A nanobody against a Bacteroidales HNH endonuclease

The target, an HNH endonuclease from Bacteroidales or possibly one domain of it: MAYFIKNLQEGSRPAPIGYSSWIDYWERKTGRNAPKCHKTGCYEFATDGAHVQLEYGWDEWYIVPLCHKCNMQRGQSFVVEGPLVPVNPNNSIRW

The starting nanobody, numbered sequentially along its chain: QVQLQESGGGLVQAGGSLRLSCKASGIIFRNHPFTWYRQAPGKERELVALISINSSTFTVDSVKGRFTISRDNVQNTVYLEMNNLKPEDTAVYYCNAIDLRTLRDYWGQGTQVTVSS

Predicted complex (target, then binder):
């Protein structure tokens, strides 16, 4: 699925205990590998587990793999491919 | 009861134009982003265009400059204006809406677009 997201810079948070990175968290929660950036039309390697929100959605934070360049586009809205993994483990993955 | 009804599909010659419509009911239309997807026989469903609640749009590269998504919040309708159609645009086109509060998806039944050479 494709989603409009806001790339808002939130304060740095370490990955949860037991995970080496936010990309590791995303991969283990989805059962998928994240070799490329999920921004639609980007073909760079994913290097960042970016924290994003759905545009005009509620205050739920999601993890999505992005390359560093796309993750540096702070305060911009753009389209990504799912899945989106919620930071709150009680919420559902957006496939 | 939420309903999305696509219309405007049909048979058209290459280079021709069509306008697809997605009429929505049972939702607060202005609060929903909408997406057009398409699926050709034997292929996976693919993204075509997306429109946000503030009418910002995204269109995939393969149809950019040829297809335009728009919305009419008075008529509760999303449009896909398709120009310079090519045989590779032949597919069933689906309208999708996401409720940003519940994260539920709603899908239409699809409309067939067939482009002959």

The site comprised the target's N-terminal stretch (Met1 to Phe4), its segment from Leu54 to Trp58, and residues including Thr40, Ser77, Val79 and Arg94. The binder met it with CDR2, CDR3 and a few framework residues. All structures and binding effects here were predicted rather than measured, and may be mistaken.

The first variant combined Leu50Trp in CDR2 with Ile98Leu in CDR3. Leu50 had rested against the target's Phe4 and Val79, and Ile98 against its Tyr3. Predicted binding was much weaker, and no reliable pose emerged. Tryptophan may have been too bulky, although the altered branching at 98 could also have mattered.

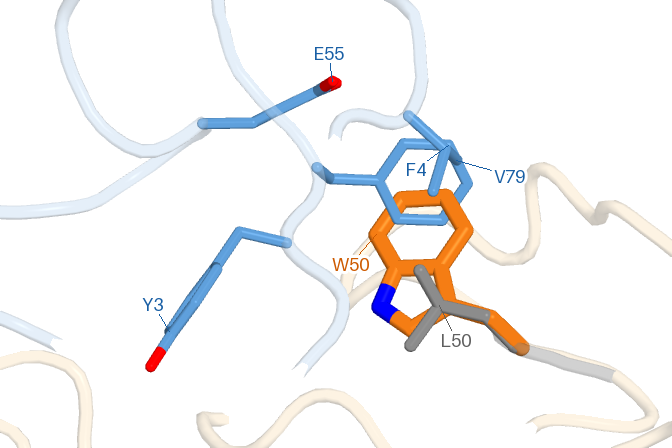
Leu50Trp laid onto the earlier pose near target Tyr3, Phe4, Glu55 and Val79, with the old side chain gray, the new one orange and the target blue. Dashes in these pictures mark polar contacts in a single prediction; a bond that most other predictions lack is treated as absent in the text.

Ser52Gly and Ser56Thr changed two CDR2 serines, the first packed against the target's Phe4 and the second only grazing it. This variant ranked lower than the starting design and could not be placed with confidence. Glycine may have removed useful contact or loosened the loop.

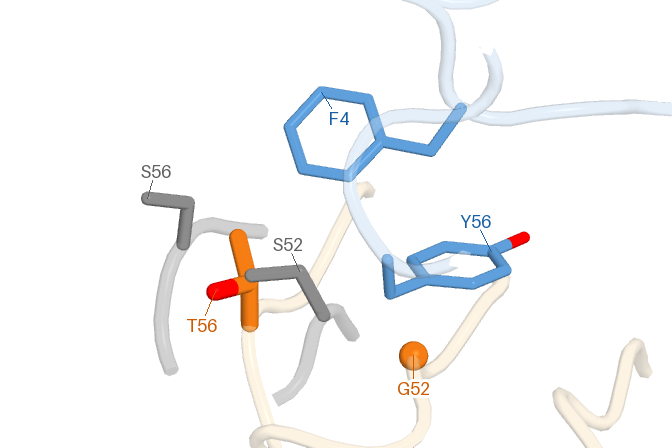
Ser52Gly and Ser56Thr beside target Phe4 and Tyr56.

Ile51Glu, Asn96Glu and Leu103Val came together. Ile51 had no lasting target contact and Asn96 brushed the target's Met1, while Leu103 lay against its Arg94 and hydrogen-bonded to it through the backbone. The variant ranked far lower. Its pose was uncertain, but a charge at the probably inward-facing position 51 could have unsettled the nanobody itself.

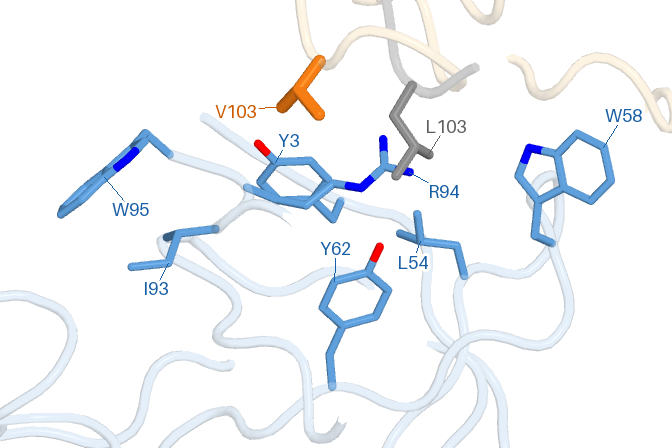
Leu103Val among target Tyr3, Leu54, Tyr62 and Arg94.

Another variant carried Asn54Met, Ser56Met and Asp105Trp. The binder's Asn54 had packed against and hydrogen-bonded to the target's Tyr56, whereas Ser56 and Asp105 only skimmed target Phe4 and Met1, respectively. Predicted binding became much weaker, with no dependable pose. Three larger, hydrophobic side chains may have been more than the interface could accommodate.

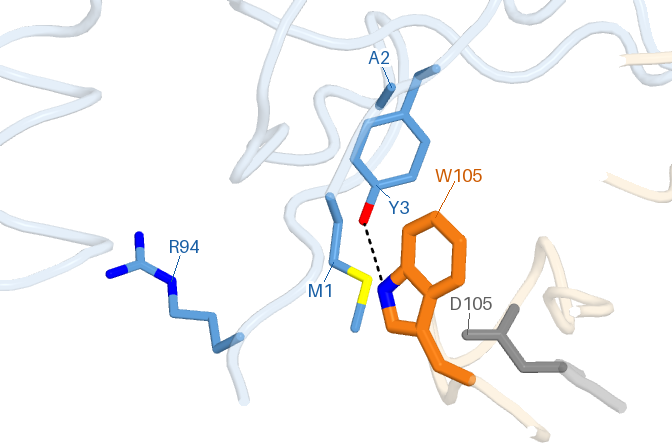
Asp105Trp near target Met1, Ala2, Tyr3 and Arg94.

Leu50Phe and Ser52Asp replaced two residues that sat against the target's Phe4, with Leu50 also reaching Val79. The pair ranked lower, and the binding mode was unresolved. Crowding by a second aromatic ring, or an acid close to the target's Glu55, might have been responsible.

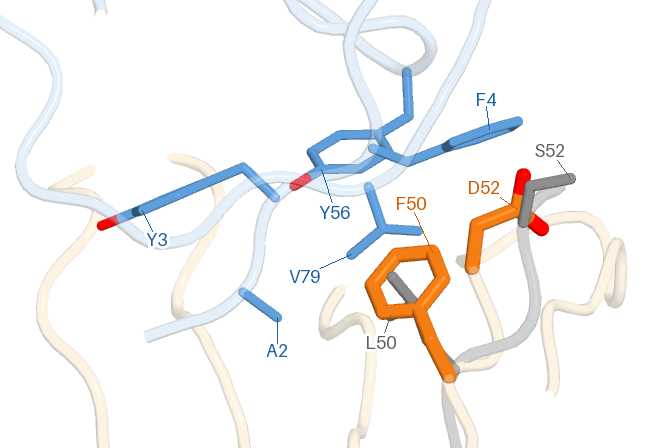
Leu50Phe and Ser52Asp near target Phe4, Tyr56 and Val79.

Ser52Tyr was paired with Asn96Arg, enlarging the binder's contact residue at target Phe4 and its marginal one at target Met1. The result ranked far below the starting design. No credible pose was found, so a shortage of room for either side chain remained conjecture.

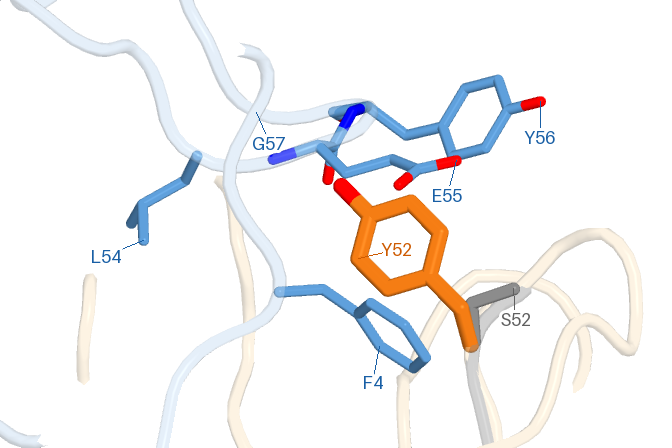
Ser52Tyr laid onto the earlier pose near target Phe4, Glu55 and Tyr56.

Ser52Asn, Ser56Arg and Leu100Val altered the two serines by the target's Phe4 and a CDR3 leucine lying on its Tyr56 and Gly57. Predicted binding was stronger, and this became the running best. Asn52 packed against target Phe4 and Tyr56 and hydrogen-bonded to Glu55. Arg56 formed a salt bridge with the same glutamate and a hydrogen bond to target Ser77, while Val100 kept the leucine's partners. Giving the carboxylate complementary neighbors probably helped, though no substitution was tested alone.

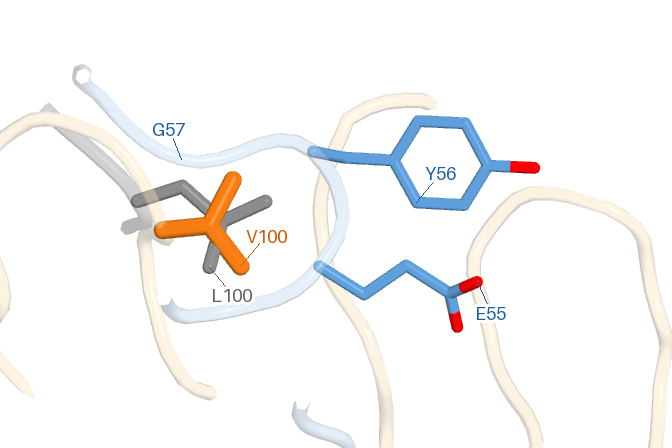
Leu100Val beside target Glu55, Tyr56 and Gly57.

Asn52Phe, Arg56Ile and Phe58Asn replaced both partners of the target's Glu55, along with a binder ring that covered target Phe4, Thr40 and Val79. The variant ranked far lower than the running best and had no convincing pose. It plausibly suffered from surrendering polar pairing and hydrophobic cover at once.

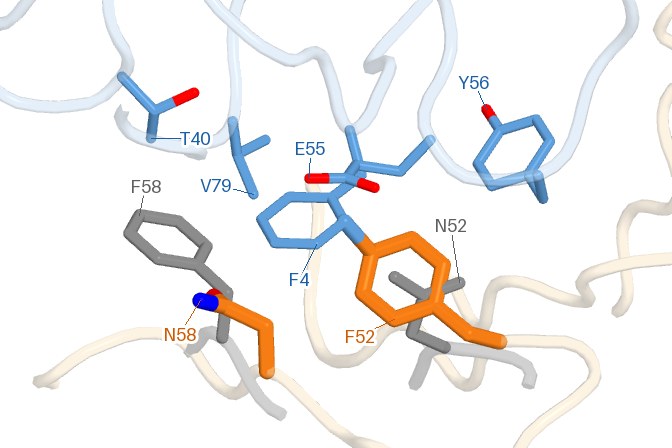
Asn52Phe and Phe58Asn near target Phe4, Thr40, Glu55 and Val79.

Asn52Ile, Val100Leu and Leu103Gln followed. Asn52 had bonded to the target's Glu55, Val100 had lain on its Tyr56 and Gly57, and Leu103 had contacted its Leu54 and Arg94. Predicted binding was essentially unchanged, so the running best stood. Ile52 packed against target Phe4 and Glu55, Leu100 shifted to Tyr3 and Leu54, and Gln103 hydrogen-bonded to Tyr3 and the backbone of Leu84. These contacts may have offset losses that included the hydrogen bonds to target Tyr56 and Ser77.

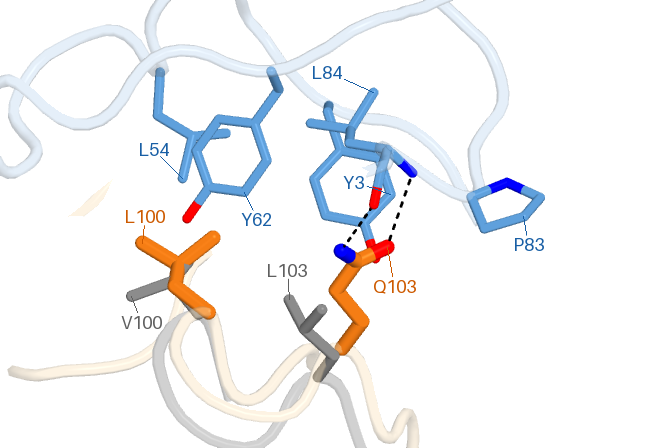
Leu103Gln and Val100Leu near target Tyr3, Leu54 and Leu84, with the old binder laid onto the new pose.

Pro33Asn, Arg56Glu and Val100Ile changed a CDR1 proline without steady target contact, the arginine paired with target Glu55, and the valine on target Tyr56 and Gly57. Predicted binding was far weaker. Although the pose was indeterminate, turning a salt bridge into two facing acids was a likely contributor.

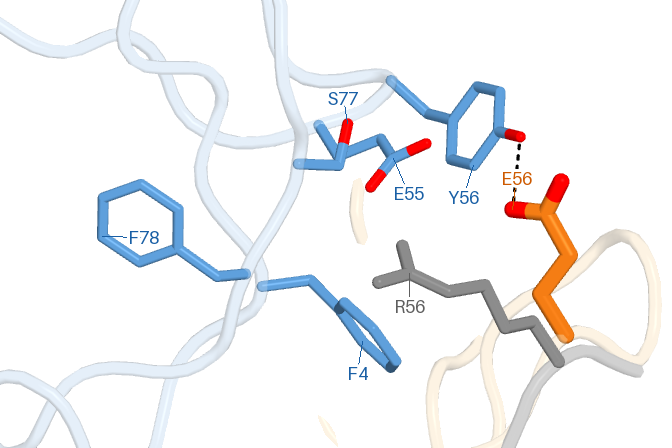
Arg56Glu near target Phe4, Glu55 and Ser77.

In the variant with Ile51Phe, Asn96Arg and Val100Arg, the first two sites had only grazed the target's Phe4 and Met1, while Val100 had packed against its Tyr56 and Gly57. It ranked much lower and lacked a trustworthy pose. All three side chains grew, so crowding was possible at any of them.

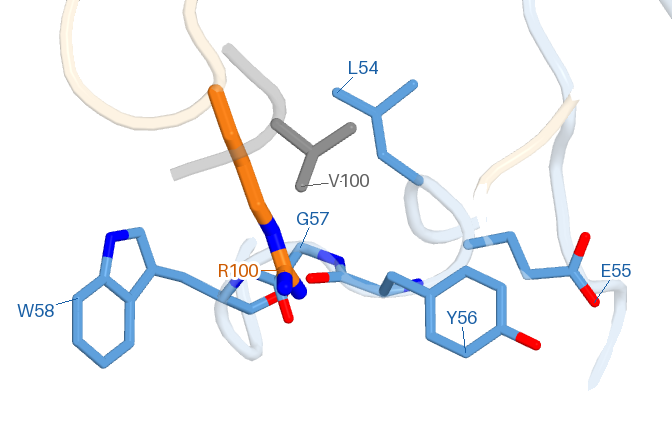
Val100Arg laid onto the earlier pose along target Leu54 to Trp58.

Ile53Met and Asn54Phe changed two residues packed against the target's Tyr56, to which Asn54 also hydrogen-bonded. This pair ranked lower. Met53 stayed on the tyrosine, but Phe54 made no persistent target contact. The new ring apparently gave up the asparagine's interactions and offered nothing in return.

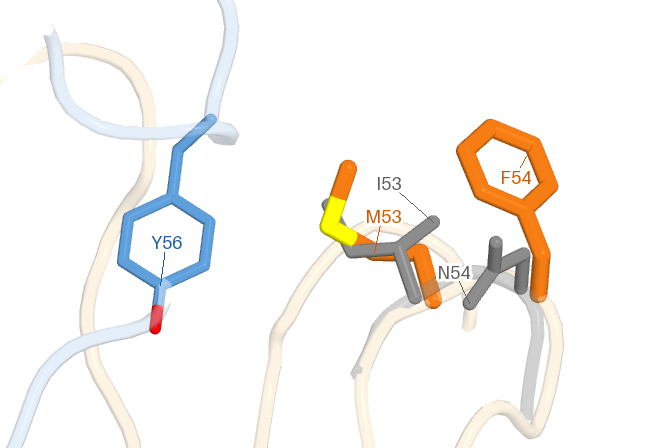
Asn54Phe and Ile53Met beside target Tyr56.

Asn52Asp and Arg56Leu replaced the binder's hydrogen-bond donor and salt-bridge partner for the target's Glu55. Predicted binding weakened. Asp52 still packed against target Phe4 and Tyr56, and Leu56 touched Phe4, but the bonds to Glu55 and Ser77 were gone. So were Leu50's contact with target Val79 and a backbone hydrogen bond from Arg101 to target Trp58. Packing alone seemed a poor exchange for pairing the glutamate.

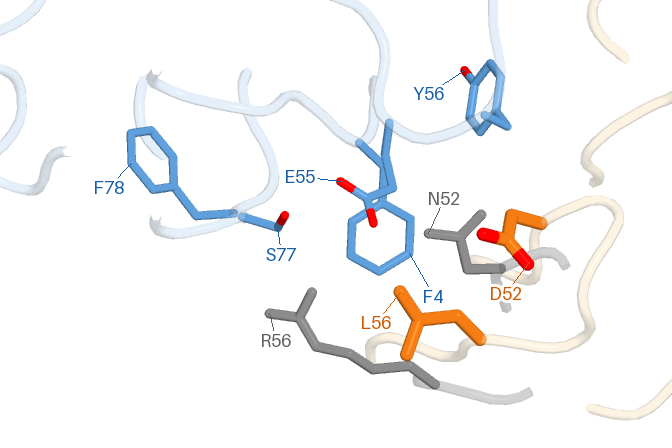
Asn52Asp and Arg56Leu near target Phe4, Glu55, Tyr56 and Ser77.

Asn54Phe, Arg56Phe and Asn96Trp put aromatic rings in place of residues that had bonded to the target's Tyr56, paired with its Glu55 and brushed its Met1, respectively. The variant fell far lower in rank, with no well-defined pose. Added bulk and the missing positive charge could each have contributed.

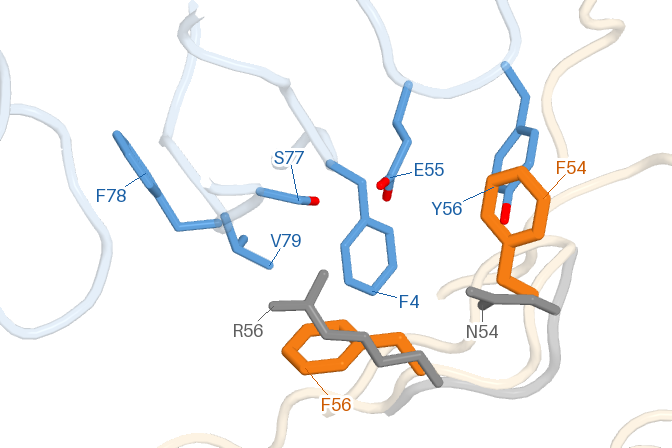
Arg56Phe and Asn54Phe laid onto the earlier pose near target Glu55, Tyr56 and Ser77.

Ile53Gln and Asn54Gly revisited the two residues on the target's Tyr56, including the asparagine hydrogen-bonded to it. The variant ranked higher and became the running best. Gln53 packed against the tyrosine and bonded to its backbone, while Gly54 hardly touched it. Arg56 lost its bond to target Ser77, and Val100 its contact with target Tyr56. The hydrogen bond from Asn54 was evidently dispensable in this pairing, and glycine may have eased the CDR2 turn.

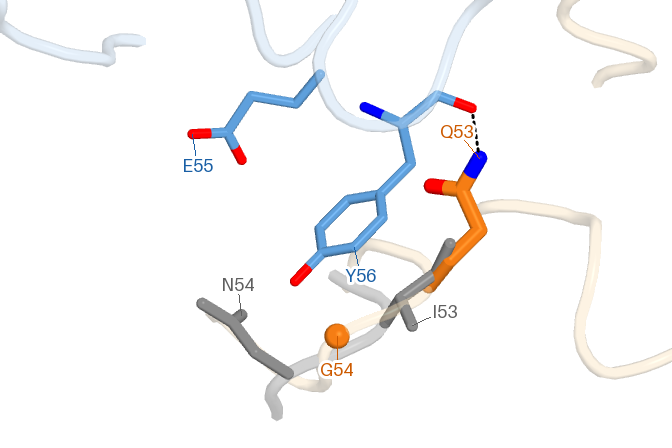
Ile53Gln and Asn54Gly beside target Glu55 and Tyr56.

Pro33Asp, Gln53Val and Arg104Glu were then made on that design. Pro33 had no steady partner, Gln53 had bonded to the target's Tyr56 backbone, and Arg104 had skirted its Arg94. Predicted binding was stronger again, and all three were kept. Val53 packed against the tyrosine without the hydrogen bond, while Asp33 and Glu104 only grazed target Phe4 and Arg94, respectively. Thr102 gained a backbone hydrogen bond to target Arg94 and Leu103 packed against target Leu54, but Leu50 lost contact with target Tyr3 and Phe58 with target Phe4. The contacts did not clearly explain the gain, though relief of repulsion between the two arginines was plausible.

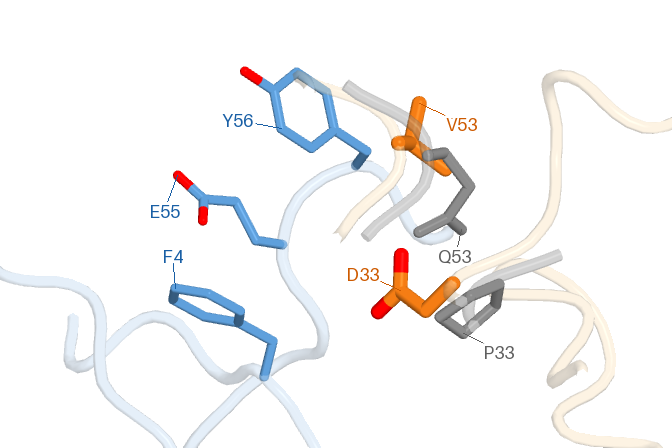
Gln53Val and Pro33Asp near target Phe4, Glu55 and Tyr56.

This was the best design overall, ranking far higher than the start, with a predicted interface of moderate confidence. It carried Pro33Asp, Ser52Asn, Ile53Val, Asn54Gly, Ser56Arg, Leu100Val and Arg104Glu: QVQLQESGGGLVQAGGSLRLSCKASGIIFRNHDFTWYRQAPGKERELVALINVGSRTFTVDSVKGRFTISRDNVQNTVYLEMNNLKPEDTAVYYCNAIDVRTLEDYWGQGTQVTVSS

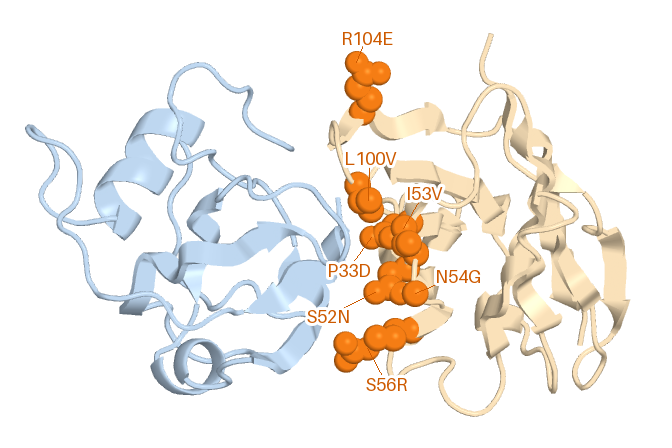
The final complex, with the target pale blue, the binder pale orange and the side chains that differ from the start as orange spheres.

The predictions favored hydrophobic cover around a paired charge. The binder's Leu50 covered the target's Ala2, Phe4 and Val79, and Phe58 its Thr40 and Val79. In CDR3, Ile98 met target Tyr3, Val100 met Leu54, Tyr56 and Gly57, and Leu103 met Leu54, Tyr62 and Arg94. From the framework, Tyr37, Leu47 and Trp107 held the target's N-terminus. The clearest preference was for arginine at binder position 56, which paired with target Glu55 and, in the final model, again bonded to Ser77. Asparagine at 52 supported it, although isoleucine was tolerated in one combination.

Beside the target's Tyr56, the predictions favored valine at binder position 53 with glycine at 54, and the best design also carried acids at 33 and 104. They disfavored variants with aromatic rings at 50, 52 or 54, replacements at 51 or 96, or loss of Arg56. Because every substitution came with others, these preferences describe combinations more securely than single residues.